# Tuning a minibinder against a PRORP-domain protein

The target is the Pentacotripeptide-repeat region of PRORP domain-containing protein, from Pentapetalae.

Target sequence: MKASGIKPTLNTYHPLISACKKDKIDLVEKILEDMSRLNLSPDRVVYNELIQCFVWHGDIQKANVLCSEMSNVGILPDKMTYNSLITGCLKEGNLHGAKDLFDDMIAKEVGPNDGTFNTLIEGHCKVKDFDGASVWYREMLKIGFLPSVAVCNELVSGLTDEGRVKEAEIICSEMSMKGVSETSHEDLLASPIK

Starting minibinder, 80 residues: MSEEEELSEELELILEALESGKVSFGELFVMAVEIEEHAELQKRLRERLQKFKEKDPEFYNSFMELYNYYEEERKKAERQ

Computed backbone of the complex, before any changes:
């Protein structure tokens, strides 16, 4: 039996998992084995980091299993949980699943944030569903959030590439009026026309 | 009474457990962080880890990769 005063806690493992989740999935698995050996049950932070890890690595089934485990032990999904699962659906091209998760998030009174909408807009852009991306963009503005510069540029660029220049110009104008970066806006539109 | 003497005793217990195969990543990591400001204890840890490398190179390489990655991220955050 160990006699040292060294007692790892969940706070020990939080930064380790966070540091490893994108690049070192084999170390994440070793960390989990270490926690289990020490009888440390995952908390909300650990579950959310693991879900993000498996979504990042494309194992959406594992992410869903972790969400079910999280719920089964009485830790209800939060904004971070839903945003990660929505990202997972969108990486699979499952637009319906992403919408269902958003609706469930609303039904459970887990309020979406700007990250929720940025994820939805970006995911629709990646599958070239610019109608869907525009609907989420409008919903985001209606609720009072502003899209990130990167998401705005992706939506504008996608619309422009499809010849939907008037729609792109309206979005650029709206974002300029709301103080989202004009430099990115002007660079995207000025080059091909002039 | 000395905090450094207490840490030195804890480090030796951890290093003995390491050499017998009974230490976890978490235990070793907490120890490494707690002695961070104690240069002599850090040197002792790294020397004993280097000797341990021949016994279990997978554990050594995994631990050093993890700890070095954590240190680099912490140093970046402190400068920012």
């Amino acid at each position: 039996m160990k006699a040292s005063g060294i007692k790892p806690t969940l706070n020990t493992y939080h930064p380790l998992i966070s540091a490893c989740k994108k690049d070192k999935i084999d170390l994440v698995e070793k960390i989990l084995e270490d926690m289990s050996r020490l009888n440390l049950s995952p908390d909300r932070v650990v579950y959310n980091e693991l879900i993000q890890c498996f979504v990042w690595h494309g194992d959406i089934q594992k992410a869903n299993v972790l969400c079910s485990e999280m719920s089964n032990v009485g830790i209800l999904p939060d904004k971070m949980t839903y945003n990660s699962l929505i990202t997972g659906c969108l990486k699979e091209g499952n637009l319906h699943g992403a919408k269902d998760l958003f609706d469930d998030m609303i039904a459970k009174e887990v309020g979406p944030n700007d990250g929720t909408f940025n994820t939805l807009i970006e995911g629709h852009c990646k599958v070239k569903d610019f109608d869907g991306a525009s609907v989420w963009y409008r919903e985001m503005l209606k609720i009072g959030f502003l899209p990130s510069v990167a998401v705005c540029n992706e939506l504008v660029s996608g619309l422009t590439d499809e010849g939907r220049v008037k729609e792109a110009e309206i979005i650029c104008s709206e974002m300029s009026m709301k103080g989202v970066s004009e430099t990115s806006h002007e660079d995207l539109l000025a080059s091909p026309i002039k | 009474m000395s905090e450094e003497e207490e840490l030195s005793e804890e480090l030796e217990l951890i290093l003995e457990a390491l050499e017998s195969g009974k230490v976890s990543f978490g235990e070793l990591f907490v120890m490494a962080v707690e002695i961070e400001e104690h240069a002599e204890l850090q040197k002792r840890l790294r020397e004993r880890l280097q000797k341990f490398k021949e016994k279990d190179p997978e554990f050594y390489n995994s631990f050093m990769e993890l700890y070095n990655y954590y240190e680099e991220e912490r140093k970046k955050a402190e400068r920012q």

All structures here are predicted, and every effect on binding is computed from them rather than measured.

## Helix 4 and the target's helices

Is the Y69L variant a predicted improvement or a regression over the starting design?

Result: A large improvement. On binder helix 4, Tyr69 rests against target Ala19. Leucine keeps that contact and also reaches target Lys24, so a smaller aliphatic side chain may fit here better than a phenol ring. Elsewhere, binder Leu13 meets target Lys2, the backbone of binder Gly26 hydrogen-bonds to target Tyr13, and binder Glu73 forms a salt bridge with target Lys21. This variant becomes the incumbent, the design on which new substitutions are made.

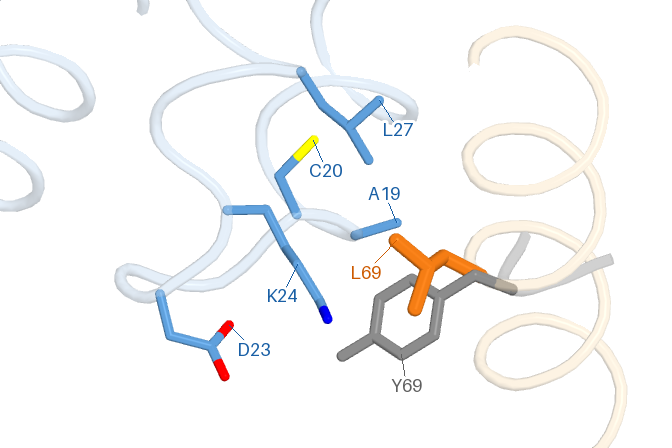
Y69L, with the old side chain in gray, the new one in orange, and target Ala19, Cys20, Asp23, Lys24 and Leu27 in blue. Each close-up shows one of several predicted models, with close polar atoms joined by dashes; some don't hold up in repeat predictions, and the text doesn't count them.

Does E58Y strengthen predicted binding?

Result: No, it weakens it. Binder Glu58, also on helix 4, forms a salt bridge with target Lys30. Tyrosine lies against that lysine but cannot pair with its charge, and binder Ser62 loses touch with it. The missing charge pair is the likely cost, and the incumbent stays.

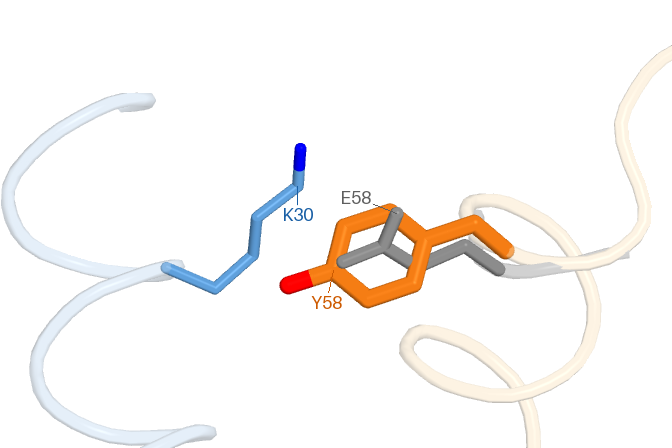
E58Y beside target Lys30.

Does E58D hurt or help modelled binding?

Result: Neither. Aspartate is a methylene shorter than glutamate yet still forms the salt bridge to target Lys30. Together with the tyrosine result, this suggests that charge matters more here than reach. The incumbent keeps Glu58.

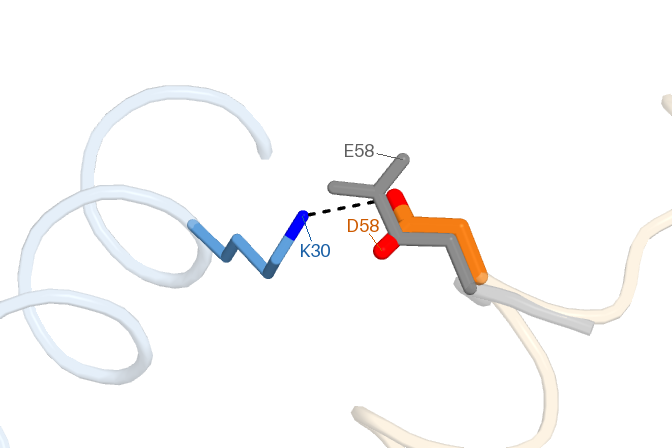
E58D beside target Lys30.

## Around target Leu16

What is F29Y predicted to do to binding?

Result: It impairs binding severely. Phe29, on binder helix 2, sits against target Thr12 and Leu16. Tyrosine keeps those contacts, but binder Tyr70 comes away from target Pro15. The added hydroxyl may be hard to accommodate on this largely nonpolar patch. Phe29 stays.

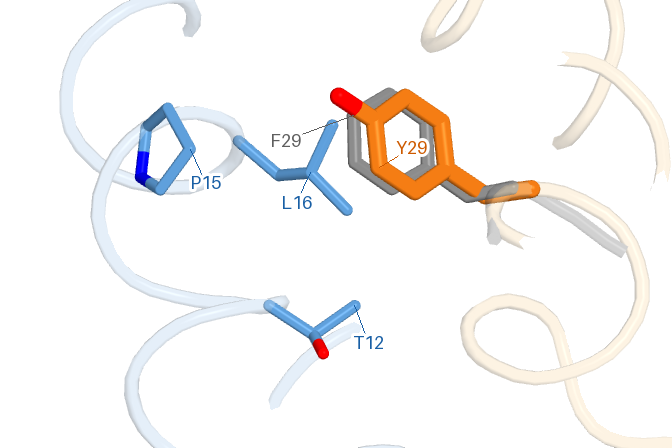
F29Y with target Thr12, Pro15 and Leu16.

In computed binding, is L66I a step forward or back from the incumbent?

Result: A step forward. Leu66, on binder helix 4, nestles against target Leu16, Leu27 and Ile31, and isoleucine adds target Cys20. Binder Leu69 also gains target Cys20 and Asp23, and binder Tyr70 gains target Leu16, although the salt bridge from binder Glu73 to target Lys21 disappears. Moving the side chain's branch point seems to tighten this hydrophobic cluster. L66I is carried forward with Y69L.

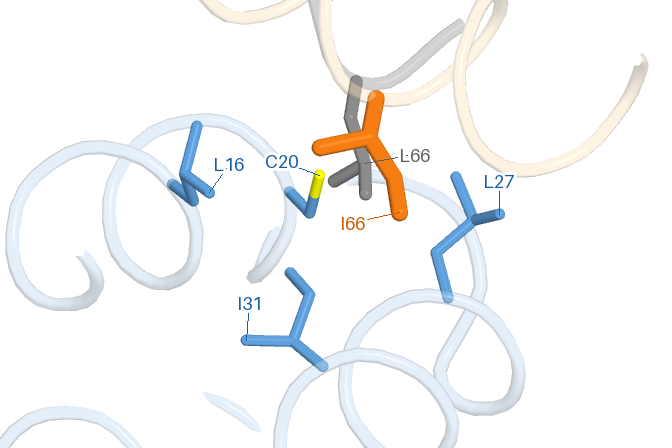
L66I among target Leu16, Cys20, Leu27 and Ile31.

## Helix 1 and the target's N-terminal loop

Is E10V expected to strengthen binding?

Result: No, binding stays about the same. Binder Glu10 touches target Ser4 and Ile6. Valine keeps only Ile6, and binder Leu13 loses target Lys2, suggesting that these peripheral contacts carry little weight. The substitution is not kept.

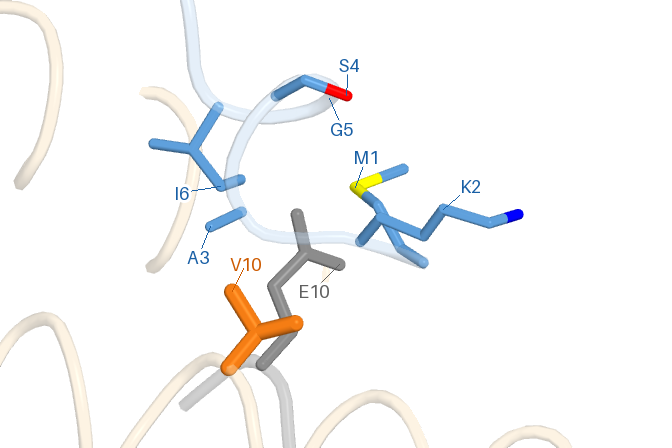
E10V alongside the target stretch from Met1 to Ile6.

## The binding face of helices 2 and 4

Does E58A/I66D help or hurt predicted binding?

Result: It hurts badly. The variant cannot be placed reliably on the target, so its contacts are unknown. Alanine removes the charge that paired with target Lys30, while aspartate puts a charge where binder Ile66 met target Leu16, Cys20, Leu27 and Ile31. Burying a carboxylate is usually costly, but the effects cannot be separated here. Both substitutions are dropped.

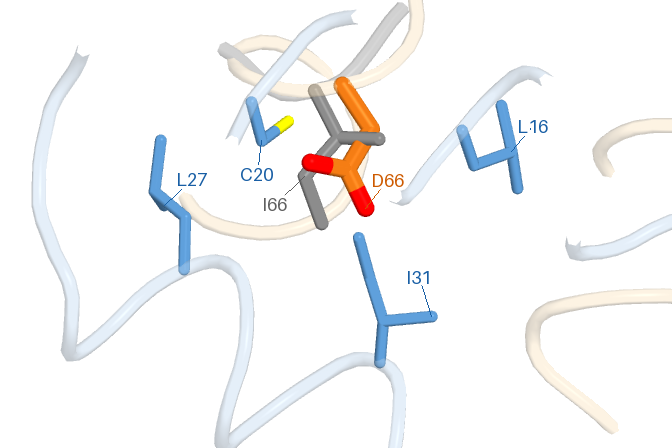
I66D with target Leu16, Cys20, Leu27 and Ile31, the variant overlaid on the earlier design's pose.

How does F29V affect modelled binding?

Result: It weakens binding greatly. Where binder Phe29 reached target Thr12 and Leu16, valine makes no lasting contact. Binder Ile66 also loses target Cys20 and Ile31, and binder Glu10 loses target Ile6. New contacts from binder Val30 to target Pro8 and binder Leu69 to target Lys24 do not make up the difference. Shrinking this side chain on its own appears to loosen the surrounding packing, and the incumbent stands.

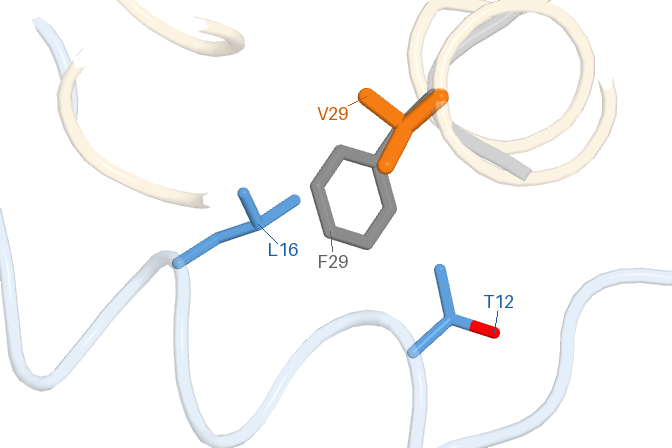
F29V with target Thr12 and Leu16.

Is F25Y/E34D a predicted improvement or a regression?

Result: Neither; it performs on par. On binder helix 2, Tyr25 behaves like Phe25, lying against target Lys30 and Asp34 and hydrogen-bonding to the latter through its backbone. The binder's own Glu34 only grazes target Ile6, and aspartate gives up that touch. Little changes at the interface, and neither substitution is kept.

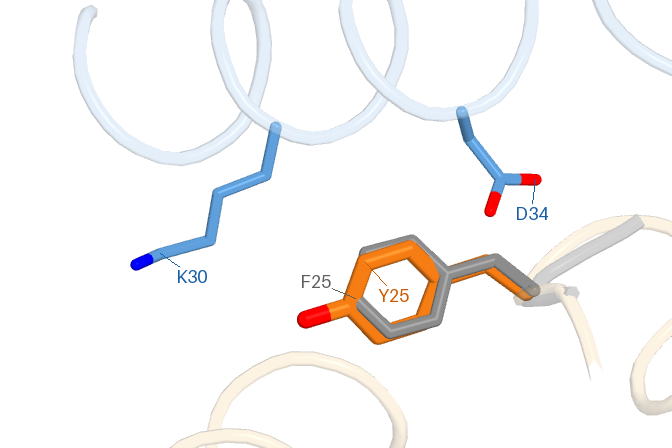
F25Y against target Lys30 and Asp34.

Does I14K/F29Y strengthen computed binding?

Result: No, binding gets much weaker. Ile14, on binder helix 1, contacts target Ser4 and Ile6, whereas lysine merely brushes Ile6. Binder Tyr29 holds target Leu16 but loses Thr12. Binder Leu13 and Glu27 also lose contacts with the target's N-terminal loop, though binder Glu65 gains packing against target Lys24. F29Y was already damaging alone, so the lysine's share is uncertain. The incumbent stays.

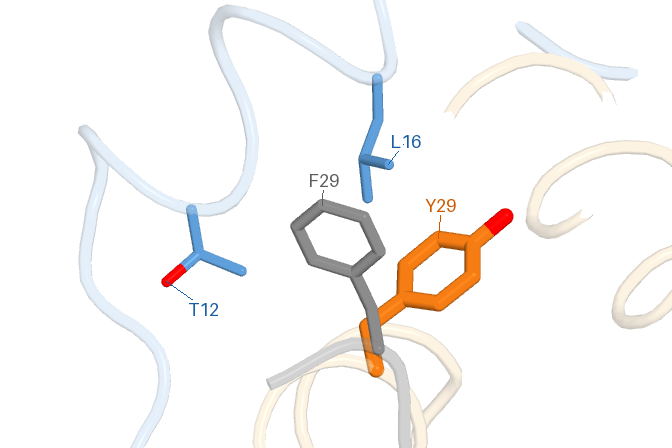
F29Y, from the paired substitution, with target Thr12 and Leu16.

Is F25V/L69N predicted to hurt or help binding?

Result: It hurts greatly. No dependable binding pose emerges. Valine removes the ring that lay against target Lys30 and Asp34, and asparagine puts a polar amide where leucine met target Ala19, Cys20 and Asp23. Either loss of nonpolar surface could be responsible, and the pair is discarded.

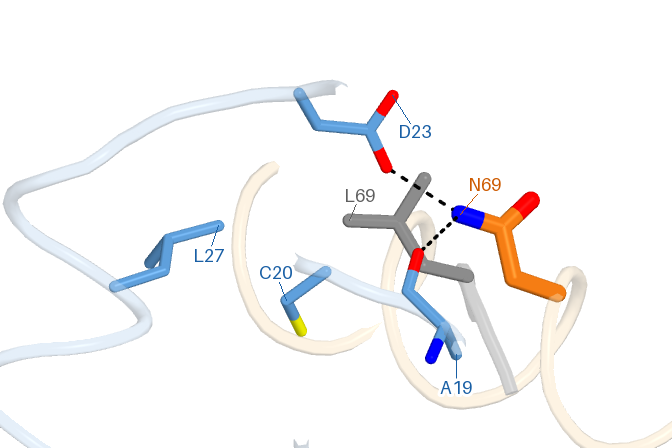
L69N with target Ala19, Cys20, Asp23 and Leu27.

What does S24Y/F29T do to modelled binding?

Result: It leaves binding about unchanged. Ser24, in a binder loop, touches target Leu38, and tyrosine extends that contact to target Asp34 and Arg37. Meanwhile binder Thr29 only skims target Leu16, and binder positions 29 and 30 both lose target Thr12. Given how poorly valine fares at 29, the tyrosine may be offsetting a loss, but neither substitution is tested alone. The incumbent is retained.

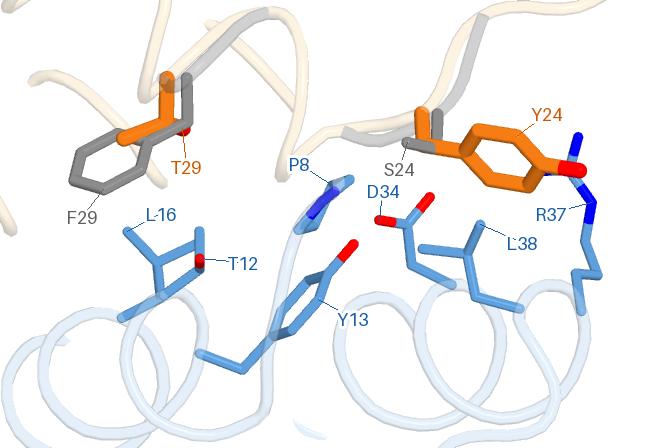
S24Y/F29T with target residues including Thr12, Leu16, Asp34, Arg37 and Leu38.

In predicted binding, is L69V an advance or a regression?

Result: A regression. Binder Leu69 contacts target Ala19, Cys20 and Asp23, and valine trades the last of these for target Lys24. That swap alone does not explain the drop. Since leucine also outperforms tyrosine, its intermediate size may suit the site. Leu69 stays.

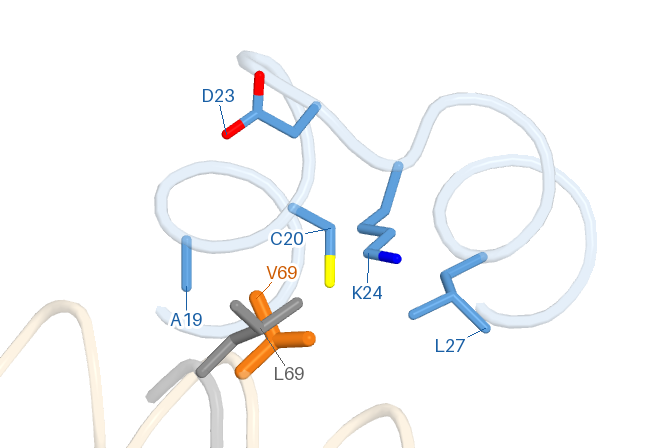
L69V with target Ala19, Cys20, Asp23, Lys24 and Leu27.

Is G26H/E65S expected to strengthen binding?

Result: No, binding becomes far weaker, and the modelled pose is too uncertain to read. In the incumbent, the backbone of binder Gly26 hydrogen-bonds to target Tyr13 and Asp34, a close approach that histidine could obstruct. Serine at binder position 65 removes the charge that paired with target Lys24 and shortens the side chain that reached target Leu27. Either could matter, and neither is kept.

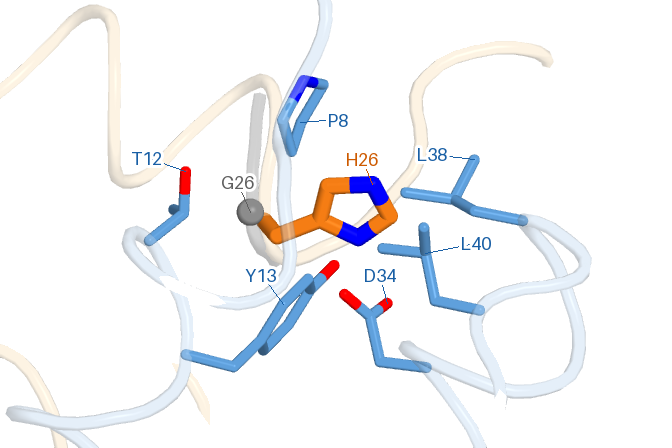
G26H with target residues including Tyr13, Asp34 and Leu38, the variant overlaid on the earlier design's pose.

Does E65Y hurt or help computed binding?

Result: It hurts severely, leaving no trustworthy pose. Binder Glu65 sits close to the like charge of target Asp23, but it also forms a salt bridge with target Lys24 and leans on target Leu27. Any relief from repulsion is probably outweighed by the lost charge pair or the ring's bulk. Glu65 stays.

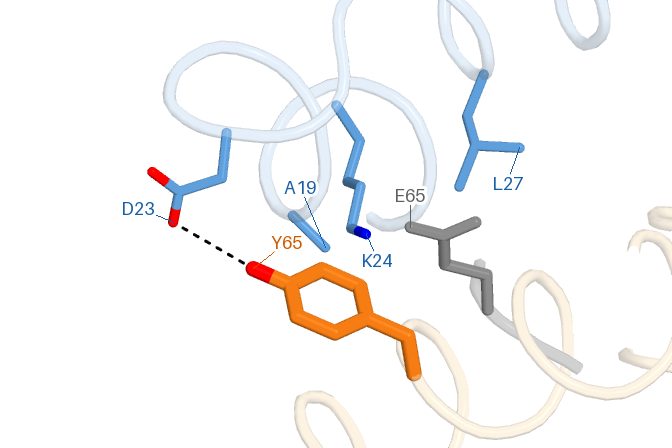
E65Y with target Ala19, Asp23, Lys24 and Leu27.

## Near target Ile6 and Ala19

What effect does V30I/E73K have on predicted binding?

Result: It enhances binding. Val30, on binder helix 2, contacts target Ile6 and Thr12, and the longer isoleucine also reaches target Pro8. On binder helix 4, Lys73 touches target Ala19 just as glutamate did. Binder Glu65 gains packing against target Lys24, while binder Leu69 loses target Ala19. Fuller packing against the target's loop is a plausible cause, but the charge reversal may contribute too. Both substitutions join the incumbent.

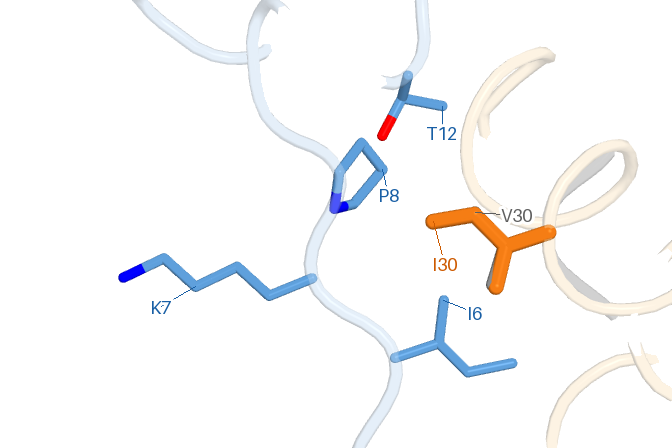
V30I with target Ile6, Lys7, Pro8 and Thr12.

## Along target Leu27 and Lys30

Is S62T a modelled improvement or a regression?

Result: Neither; it is level with the incumbent. Ser62, on binder helix 4, hydrogen-bonds to target Lys30, whereas threonine simply rests against it. The exchange appears roughly even, and Ser62 remains.

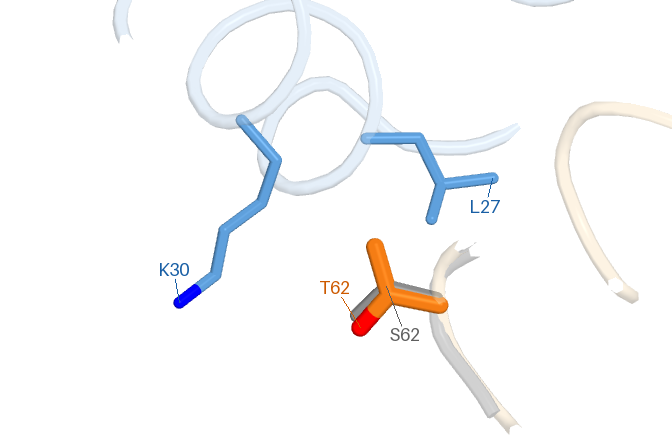
S62T with target Leu27 and Lys30.

Does F25K/E65M strengthen predicted binding?

Result: No, it weakens it sharply, and the binder finds no reliable placement. Lysine replaces the ring lying against target Lys30 and Asp34, and might repel the former. Methionine cannot reproduce the salt bridge from binder Glu65 to target Lys24. The blame cannot be divided, and the incumbent stands.

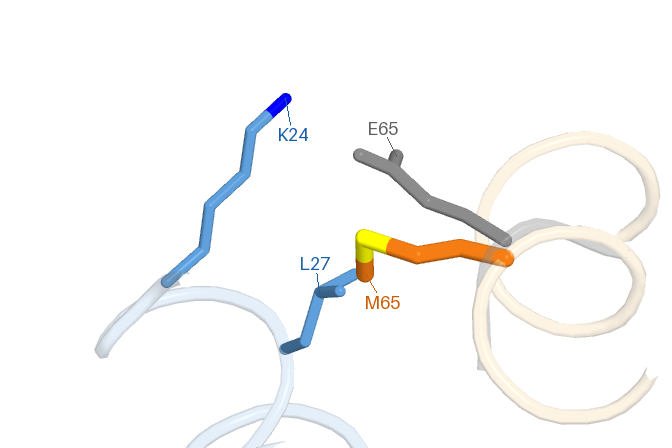
E65M with target Lys24 and Leu27, the variant overlaid on the earlier design's pose.

## The whole interface

The best design overall carries V30I/L66I/Y69L/E73K. It is predicted to bind far better than the starting design, with a confidently modelled interface.

Final sequence: MSEEEELSEELELILEALESGKVSFGELFIMAVEIEEHAELQKRLRERLQKFKEKDPEFYNSFMEIYNLYEEKRKKAERQ

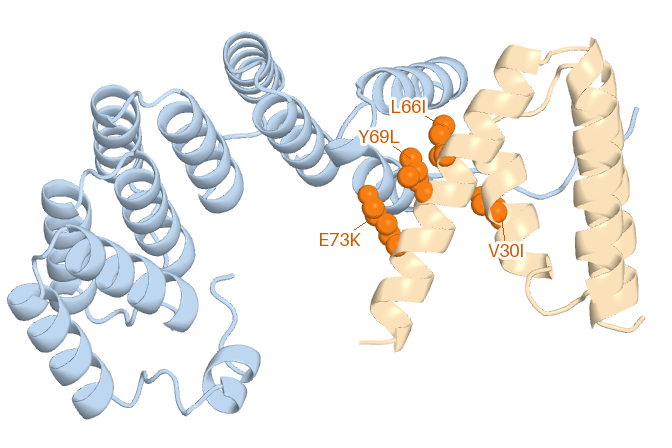
The final complex, with the target in pale blue, the binder in pale orange and the side chains of V30I/L66I/Y69L/E73K as orange spheres.

The predictions favor closely fitted aliphatic side chains on binder helix 4: isoleucine at 66 against target Leu16, Cys20, Leu27 and Ile31, and leucine at 69 beside target Cys20. On binder helix 2 they favor phenylalanine at 29 over target Thr12, Pro15 and Leu16, and accept either phenylalanine or tyrosine at 25. Binder Ile30 and Lys73 are favored as a pair. The best design also keeps Gly26, whose backbone bonds to target Tyr13 and Asp34.

Around this core, the models prefer acidic residues facing the target's lysines: glutamate or aspartate at binder position 58 for target Lys30, and glutamate at 65 for target Lys24.

They disfavor tyrosine in place of either acid, and tyrosine or valine at binder positions 29 and 69. Charge at 25 or 66, bulk at 26 and a polar amide at 69 also look risky, although that evidence comes only from paired substitutions.